# Mutations in a minibinder against a Micrococcales SRPBCC domain-containing protein

The target is a ligand-binding SRPBCC domain-containing protein from Micrococcales.

Target sequence: MTRHRGPAWRRSLAARLRAPRIRVKILLDCDSDSAWRALHDPTVAAQLYAPILRMAPVRGALPETFVSGTRLLVRIRLLGVVPLGRQLIVIEDATPGELGPAHRTMRDIGHPVSGPLALLRGWHHEMTVQSDAHGRTIWLDELTVAGGAALIGAPVLWVTWRWRGRRLRSLARYWGDPAPEPQPRSTPRREHTTR

Starting binder: DDFDDFSDFDDDDFEKLTFNGDDSDKEAIIKGAGSADSFDIDIFIGDDDTVTVKIKLKDSDGDSQSVPMDQSAASAAILLAFLKLA

A model of the two together, with the target as the first chain:
Amino acid sequence: MTRHRGPAWRRSLAARLRAPRIRVKILLDCDSDSAWRALHDPTVAAQLYAPILRMAPVRGALPETFVSGTRLLVRIRLLGVVPLGRQLIVIEDATPGELGPAHRTMRDIGHPVSGPLALLRGWHHEMTVQSDAHGRTIWLDELTVAGGAALIGAPVLWVTWRWRGRRLRSLARYWGDPAPEPQPRSTPRREHTTR
Amino acid sequence: DDFDDFSDFDDDDFEKLTFNGDDSDKEAIIKGAGSADSFDIDIFIGDDDTVTVKIKLKDSDGDSQSVPMDQSAASAAILLAFLKLA
């Protein structure tokens, strides 16, 4: 058994733990163009959190699409009833090719502005889509937060981001063809029908 | 990625944490999370909806250490680590 210099190294590392980073890598059953369009759809963003977190614009309606430079203030409610505060969403698309060929990245560089959410600071949310070798999508989703409450908020963020990952898998099947396949047949089926 | 390799999450440097899914493993993750320079939670969701979680502990030298575990163990360890640090 090799002893670390026990307390000293533990204290040093513990003092340096600043903010958790949550990364999700998901294989989606859709092409990356469909995933990219869905990523820029504020309705999809709302669907990813539902029903656990509900977001609504503070003023007006959700824009039809996110574009680089979008600034959107939303109200967040837990289960639709418990106000968690307001979040400023600030959208920035990464320069094409910045992270390598075929990588497309959208960032939310906004931050929580009020309520319990505001205890989570240093908000940086980065979402990347790319094609795999089979024409499906690899979705990379990274959240970095900081601030004194990040340690308390991290379990909630872990659960929320795991939920988002599950929702992404479930929703992506409806964004386009789930997988490349031969031309689908529209011929009436002679087997039993469940329409 | 090769076969099922998401290369940005590969790491040859692995901290020797003993893991068997019991209370001692959860305690080891809790202590590791409290002592690391950064604490990453990497979640992989493949084409059969299988969820794999890696908890990455990075020291000040930038070395990454990964502790793979199933989703249930990861959820328990993460929750306990943050509750104890809070």

All structures are predicted, and each effect on binding is judged from a model's assessment of the interface, with nothing measured.

## I to S at position 45

Serine at binder position 45 gives a predicted loss. In the parent, the starting design, I45 lies in the first strand, pairs its backbone with target K25 and L27, and packs against target I26, G165 and R169. The variant has no reliable pose, but small, polar serine probably cannot replace this hydrophobic packing. I45 stays.

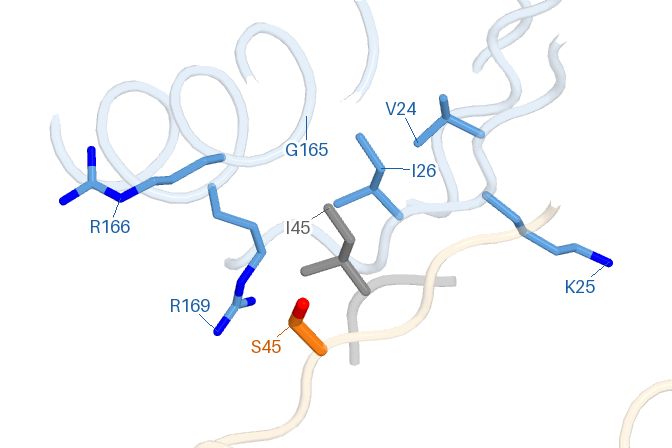
I to S at position 45, overlaid on the parent's pose near target I26, G165 and R169, with the old side chain gray, the new one orange and target residues blue. The close-ups each come from a single predicted structure, whose polar contacts are dashed; a bond that most other predictions lack is treated as absent in the text.

## S to W at position 38, D to E at position 59

Predicted affinity falls with these two mutations. Neither binder S38, in the first strand, nor D59, in the second, touches the target consistently in the parent. With the variant's placement uncertain, the contacts leave the loss unexplained. Both are dropped.

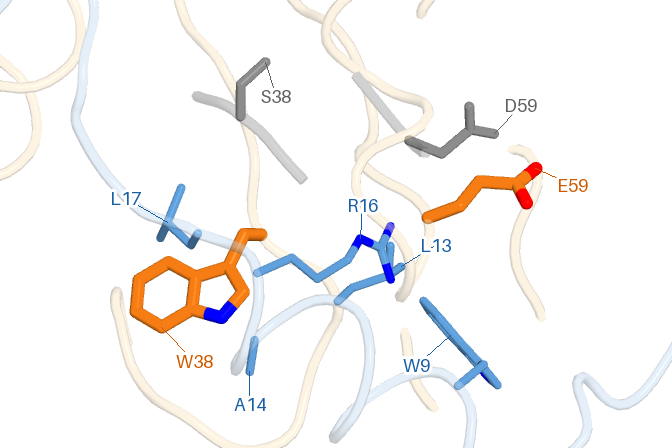
S to W at position 38 and D to E at position 59, overlaid on the parent's pose near target R16 and L17.

## D to W at positions 48 and 49, K to R at position 58

This triple variant has lower predicted affinity and is discarded. Binder D49, in the second strand, forms a salt bridge with target R169, which loop residue D48 only grazes; K58 has no consistent contact. No dependable pose emerges, though trading two acids for bulky rings plausibly weakens attraction to the arginine.

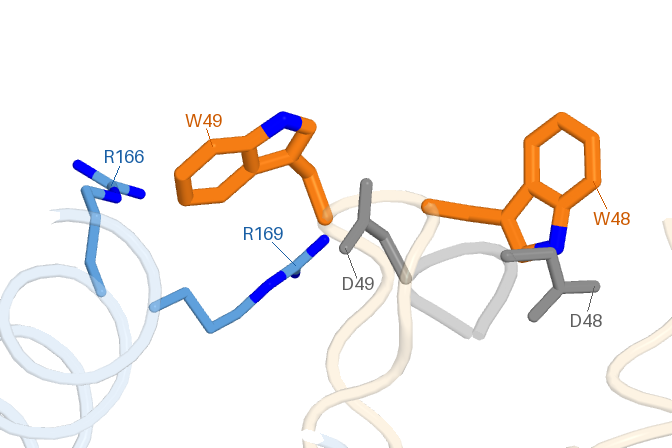
D to W at positions 48 and 49, with target R166 and R169.

## D to E at position 47, D to Y at position 49, D to V at position 59

Together these mutations bring a predicted loss, and the parent stands. Binder loop residue D47 packs on target L27, forms a salt bridge with R136 and hydrogen-bonds through its backbone to R169. Glutamate keeps that charge, whereas tyrosine at 49 cannot keep the salt bridge to target R169. That bridge is again a suspect, but the pose is uncertain and no mutation is isolated.

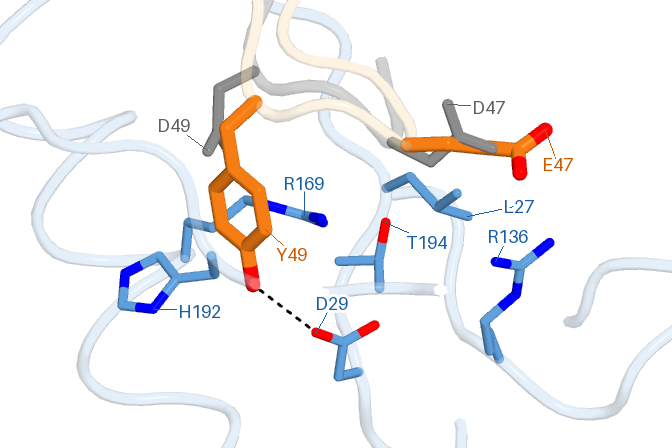
D to E at position 47 and D to Y at position 49, with target L27, R136 and R169.

## I to V at position 41, K to E at position 56, A to I at position 74

Predicted affinity is lower for this combination, which is not kept. Binder I41 pairs with the backbone of target R21 and R23 and packs on W158, a ring that helical binder A74 only brushes. Binder K56 lies near the like-charged target R23, so glutamate might seem suitable. Shortening or crowding the packing around target W158 could outweigh that, although there is no reliable pose to check.

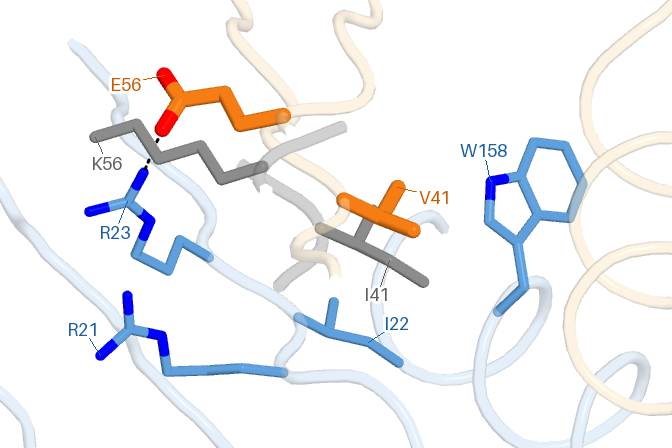
I to V at position 41 and K to E at position 56, with target R21, R23 and W158.

## D to E at position 8, S to A at position 75

This pair leaves predicted affinity about level. Binder D8 has no steady contact, while S75, in the third helix, packs on and hydrogen-bonds to target W158. Alanine lacks the hydroxyl, so that bond may matter little, though the variant's pose is doubtful. The parent is retained.

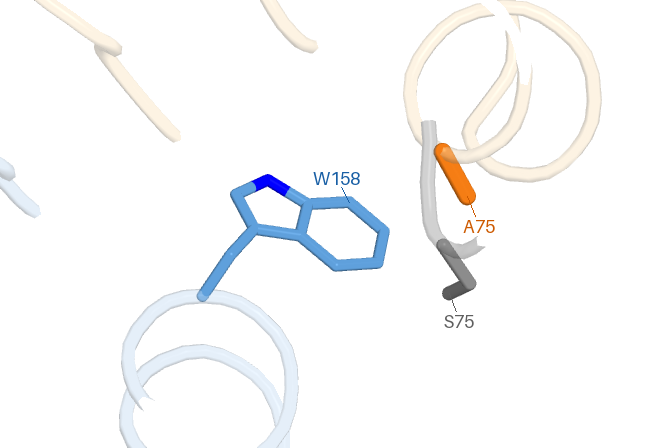
S to A at position 75, with target W158.

## F to I at position 9

Isoleucine here makes little difference to predicted affinity. Binder F9, in the first helix, rests on target L140, whereas I9 makes no lasting contact. This packing appears dispensable, but with nothing gained, F9 stays.

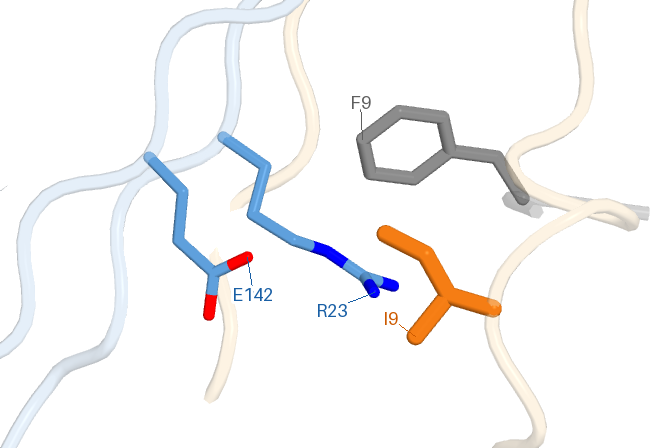
F to I at position 9, with the parent overlaid on the new pose near target R23 and E142.

## D to N at position 37, Q to K at position 71

The outcome of this pair is a predicted loss. Binder D37 forms a salt bridge with target R16, and Q71, in the third helix, packs on and hydrogen-bonds to target R162. The variant, which cannot be placed reliably, removes an acid near one arginine and adds a positive charge near another. Either could be responsible, and neither is kept.

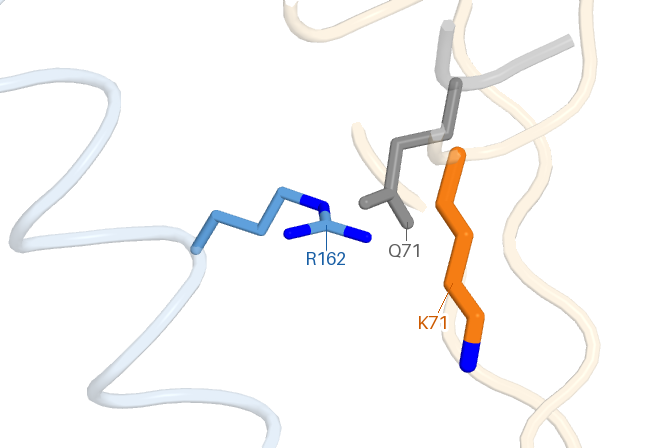
Q to K at position 71, with target R162.

## D to E at position 42, F to W at position 44

Enlarging these two first-strand residues lowers predicted affinity. Binder D42 packs on target R23 and forms a salt bridge with it, while F44 lies against target K25. Charge and aromatic character are preserved, so size may be the problem, but the pose is too uncertain to tell. The parent stays.

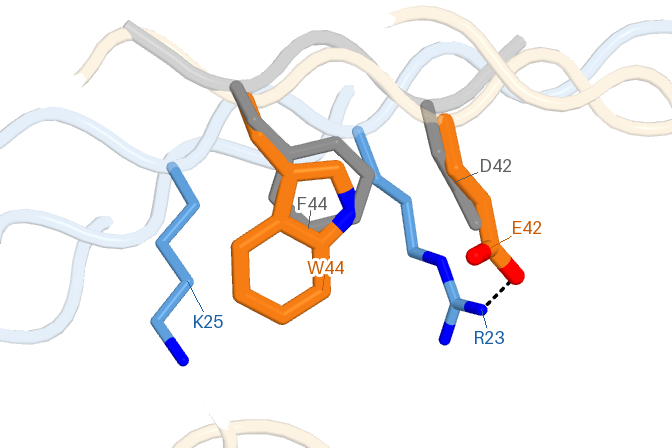
D to E at position 42 and F to W at position 44, with target R23 and K25.

## Q to D at position 71, S to F at position 75

Predicted affinity rises with this pair in the third helix. Binder D71 still packs on target R162 and replaces the hydrogen bond with a salt bridge. F75 gives up serine's hydrogen bond to target W158 but packs on both W158 and V159, while binder V53 loses contact with W158. An acid suits the arginine and a ring suits the hydrophobic patch, though their contributions cannot be separated. This variant becomes the parent.

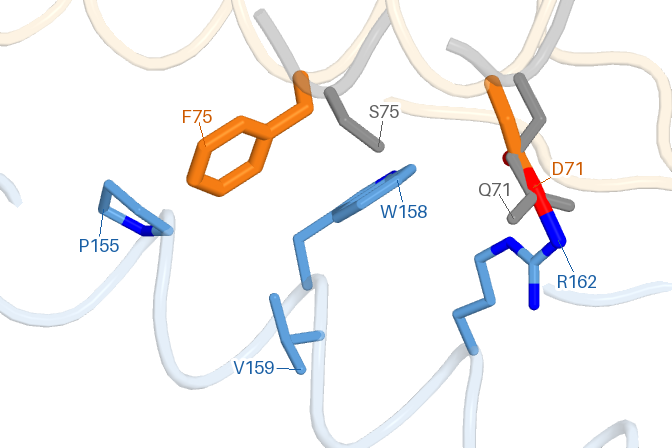
Q to D at position 71 and S to F at position 75, with target W158, V159 and R162.

## D to N at position 10

Predicted affinity is essentially unchanged by this loop mutation. Binder D10 forms a salt bridge with target R23, whereas N10 merely skims R21. Binder D11 gains a salt bridge to target R21, and F9 gains packing on target R23 and E142, which may compensate. D10 is retained.

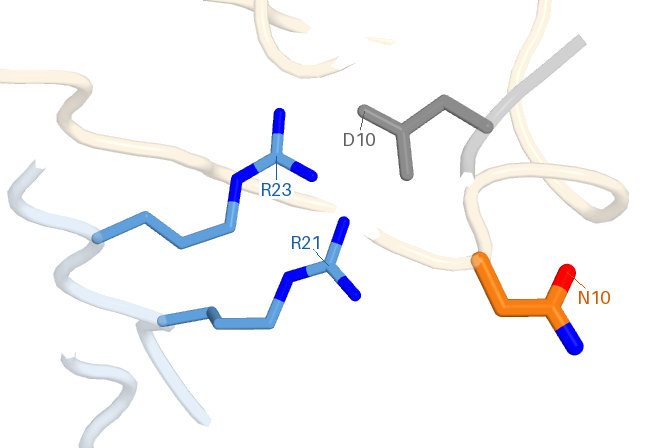
D to N at position 10, with target R21 and R23.

## F to E at position 44

Glutamate at this strand position produces a predicted loss. Binder F44 packs on target K25, and although an acid could pair with lysine, the variant finds no convincing pose. The fit of the phenyl ring may matter more here than charge, so F44 stays.

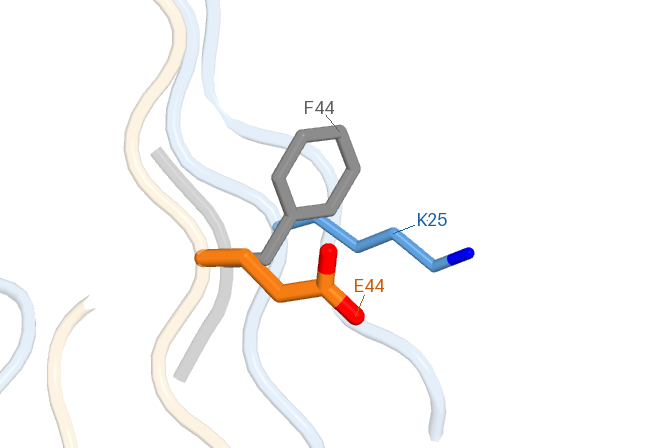
F to E at position 44, with target K25.

## A to T at position 36, D to I at position 47, D to Q at position 71

Predicted affinity falls for this set, which is dropped. In the parent, the backbone of binder A36 hydrogen-bonds to target R18, while D47 and D71 form salt bridges with target R136 and R162. Removing both acids is a plausible cause, but the pose is unresolved and threonine may also contribute.

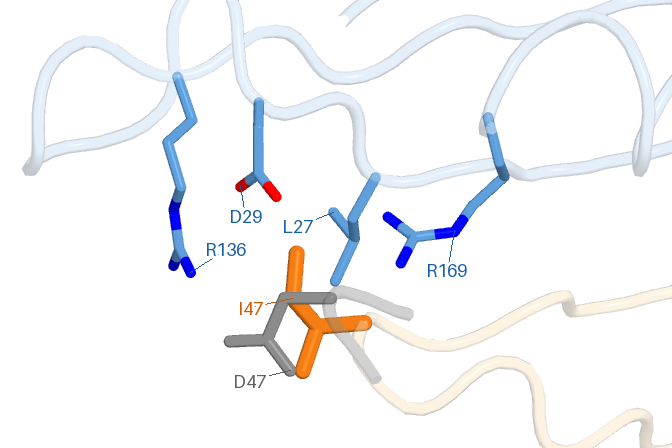
D to I at position 47, with target L27, R136 and R169.

## I to D at position 41

Aspartate at position 41 causes a large predicted loss. Binder I41 pairs with the backbone of target R21 and R23, but its side chain packs on target I22 and W158. The variant has no trustworthy pose, probably because a charge is costly to bury against these nonpolar residues. I41 stays.

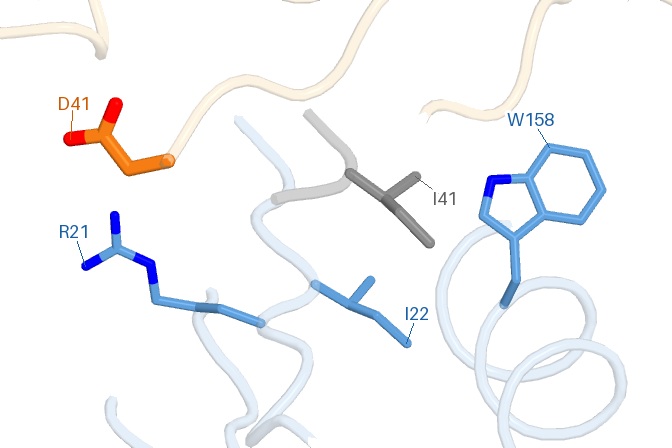
I to D at position 41, overlaid on the parent's pose near target R21, I22 and W158.

## I to G at position 43

Glycine in the first strand yields a predicted gain. Binder G43 keeps the backbone hydrogen bonds to target R23 and K25 but gives up isoleucine's packing on V24, W158 and R162. The pose shifts: binder D4 gains a salt bridge to target R21, the backbones of binder F6 and D8 bond to target K25, and binder F3 leaves target residues 25 to 27. Removing bulk may let the binder settle more favorably. This variant is the new parent.

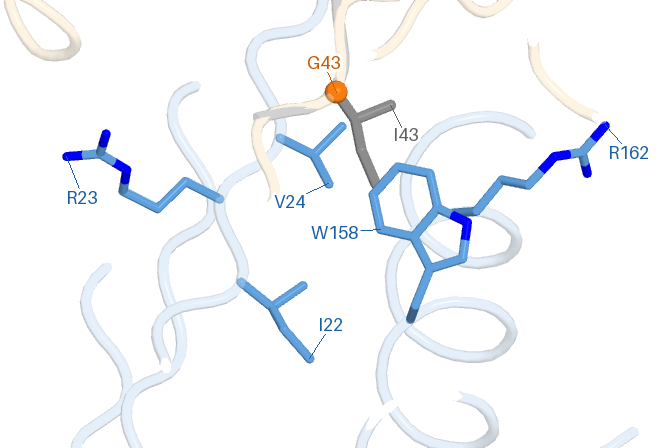
I to G at position 43, with target V24, W158 and R162.

## D to T at position 37, D to E at position 47, F to S at position 82

Predicted affinity is higher with these three mutations, and all are carried forward. Binder D37 by now only grazes target R16, and T37 lightly touches target L17 and L151. Binder E47 keeps the bonds to target R136 and R169 without aspartate's closeness to the like-charged target D29. In the third helix, F82 packs on target L151 and A154, whereas S82 hydrogen-bonds to the L151 backbone and packs on P155.

The pose shifts again, with binder S38 bonding to the target R18 backbone and binder D4 losing its salt bridge. No mutation can be credited alone, especially as E47 also appears in an earlier variant with a predicted loss.

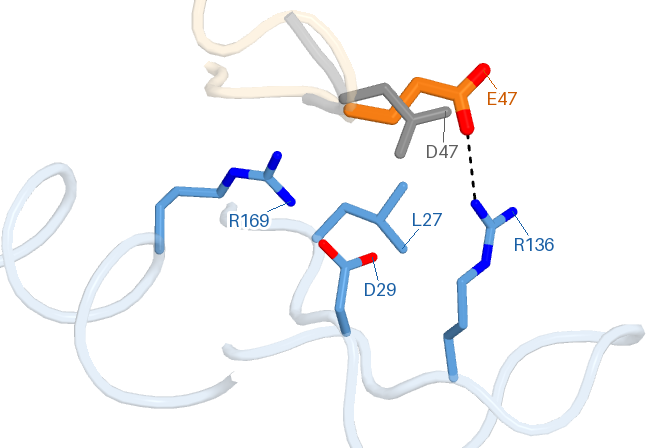
D to E at position 47, with target D29, R136 and R169.

## D to E at position 40, A to R at position 86

These two mutations give a predicted loss and are not kept. Binder E40 forms salt bridges with both target R21 and R23 but loses aspartate's hydrogen bond to the R21 backbone. At the binder's end, R86 packs on target L151 as well as I152, the contact made by A86. Binder S38 and K58 also lose bonds to the target backbone, and these losses may outweigh the new contacts.

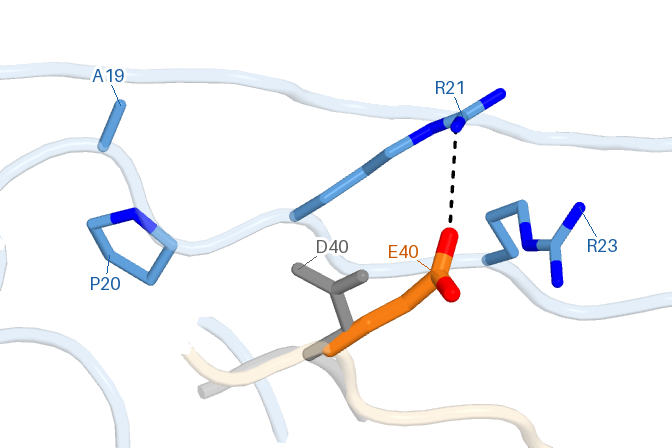
D to E at position 40, with target R21 and R23.

## The resulting design and the target's preferences

The best design carries T37, G43, E47, D71, F75 and S82. It has a confidently modelled interface and far higher predicted affinity than the starting binder.

Final binder: DDFDDFSDFDDDDFEKLTFNGDDSDKEAIIKGAGSATSFDIDGFIGEDDTVTVKIKLKDSDGDSQSVPMDDSAAFAAILLASLKLA

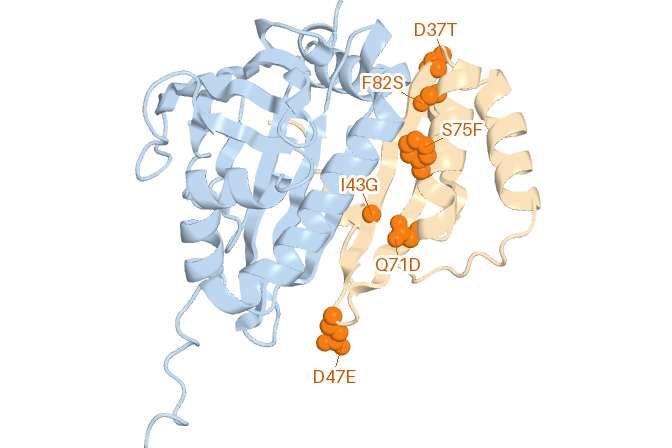
The final complex, with the target pale blue, the binder pale orange and side chains that differ from the start as orange spheres.

The predictions favor a binder strand that pairs with target R21 to L27, with hydrophobic side chains at binder positions 41 and 45, phenylalanine at 44 and glycine rather than isoleucine at 43. They also favor a helix covering target P155, W158 and V159, here through binder F75, I78 and L79, with S82 bonding to the target L151 backbone.

Around this core, the favored design matches acids to target arginines: D40 to R21, D42 to R23, E47 to R136, D49 to R169 and D71 to R162. Support for these acids, and for F75 and S82, comes from combined mutations and modelled contacts. The predictions argue most directly against aspartate at 41, serine at 45 and glutamate at 44, so even on this arginine-rich target, charge should not displace the strand's hydrophobic packing at those positions.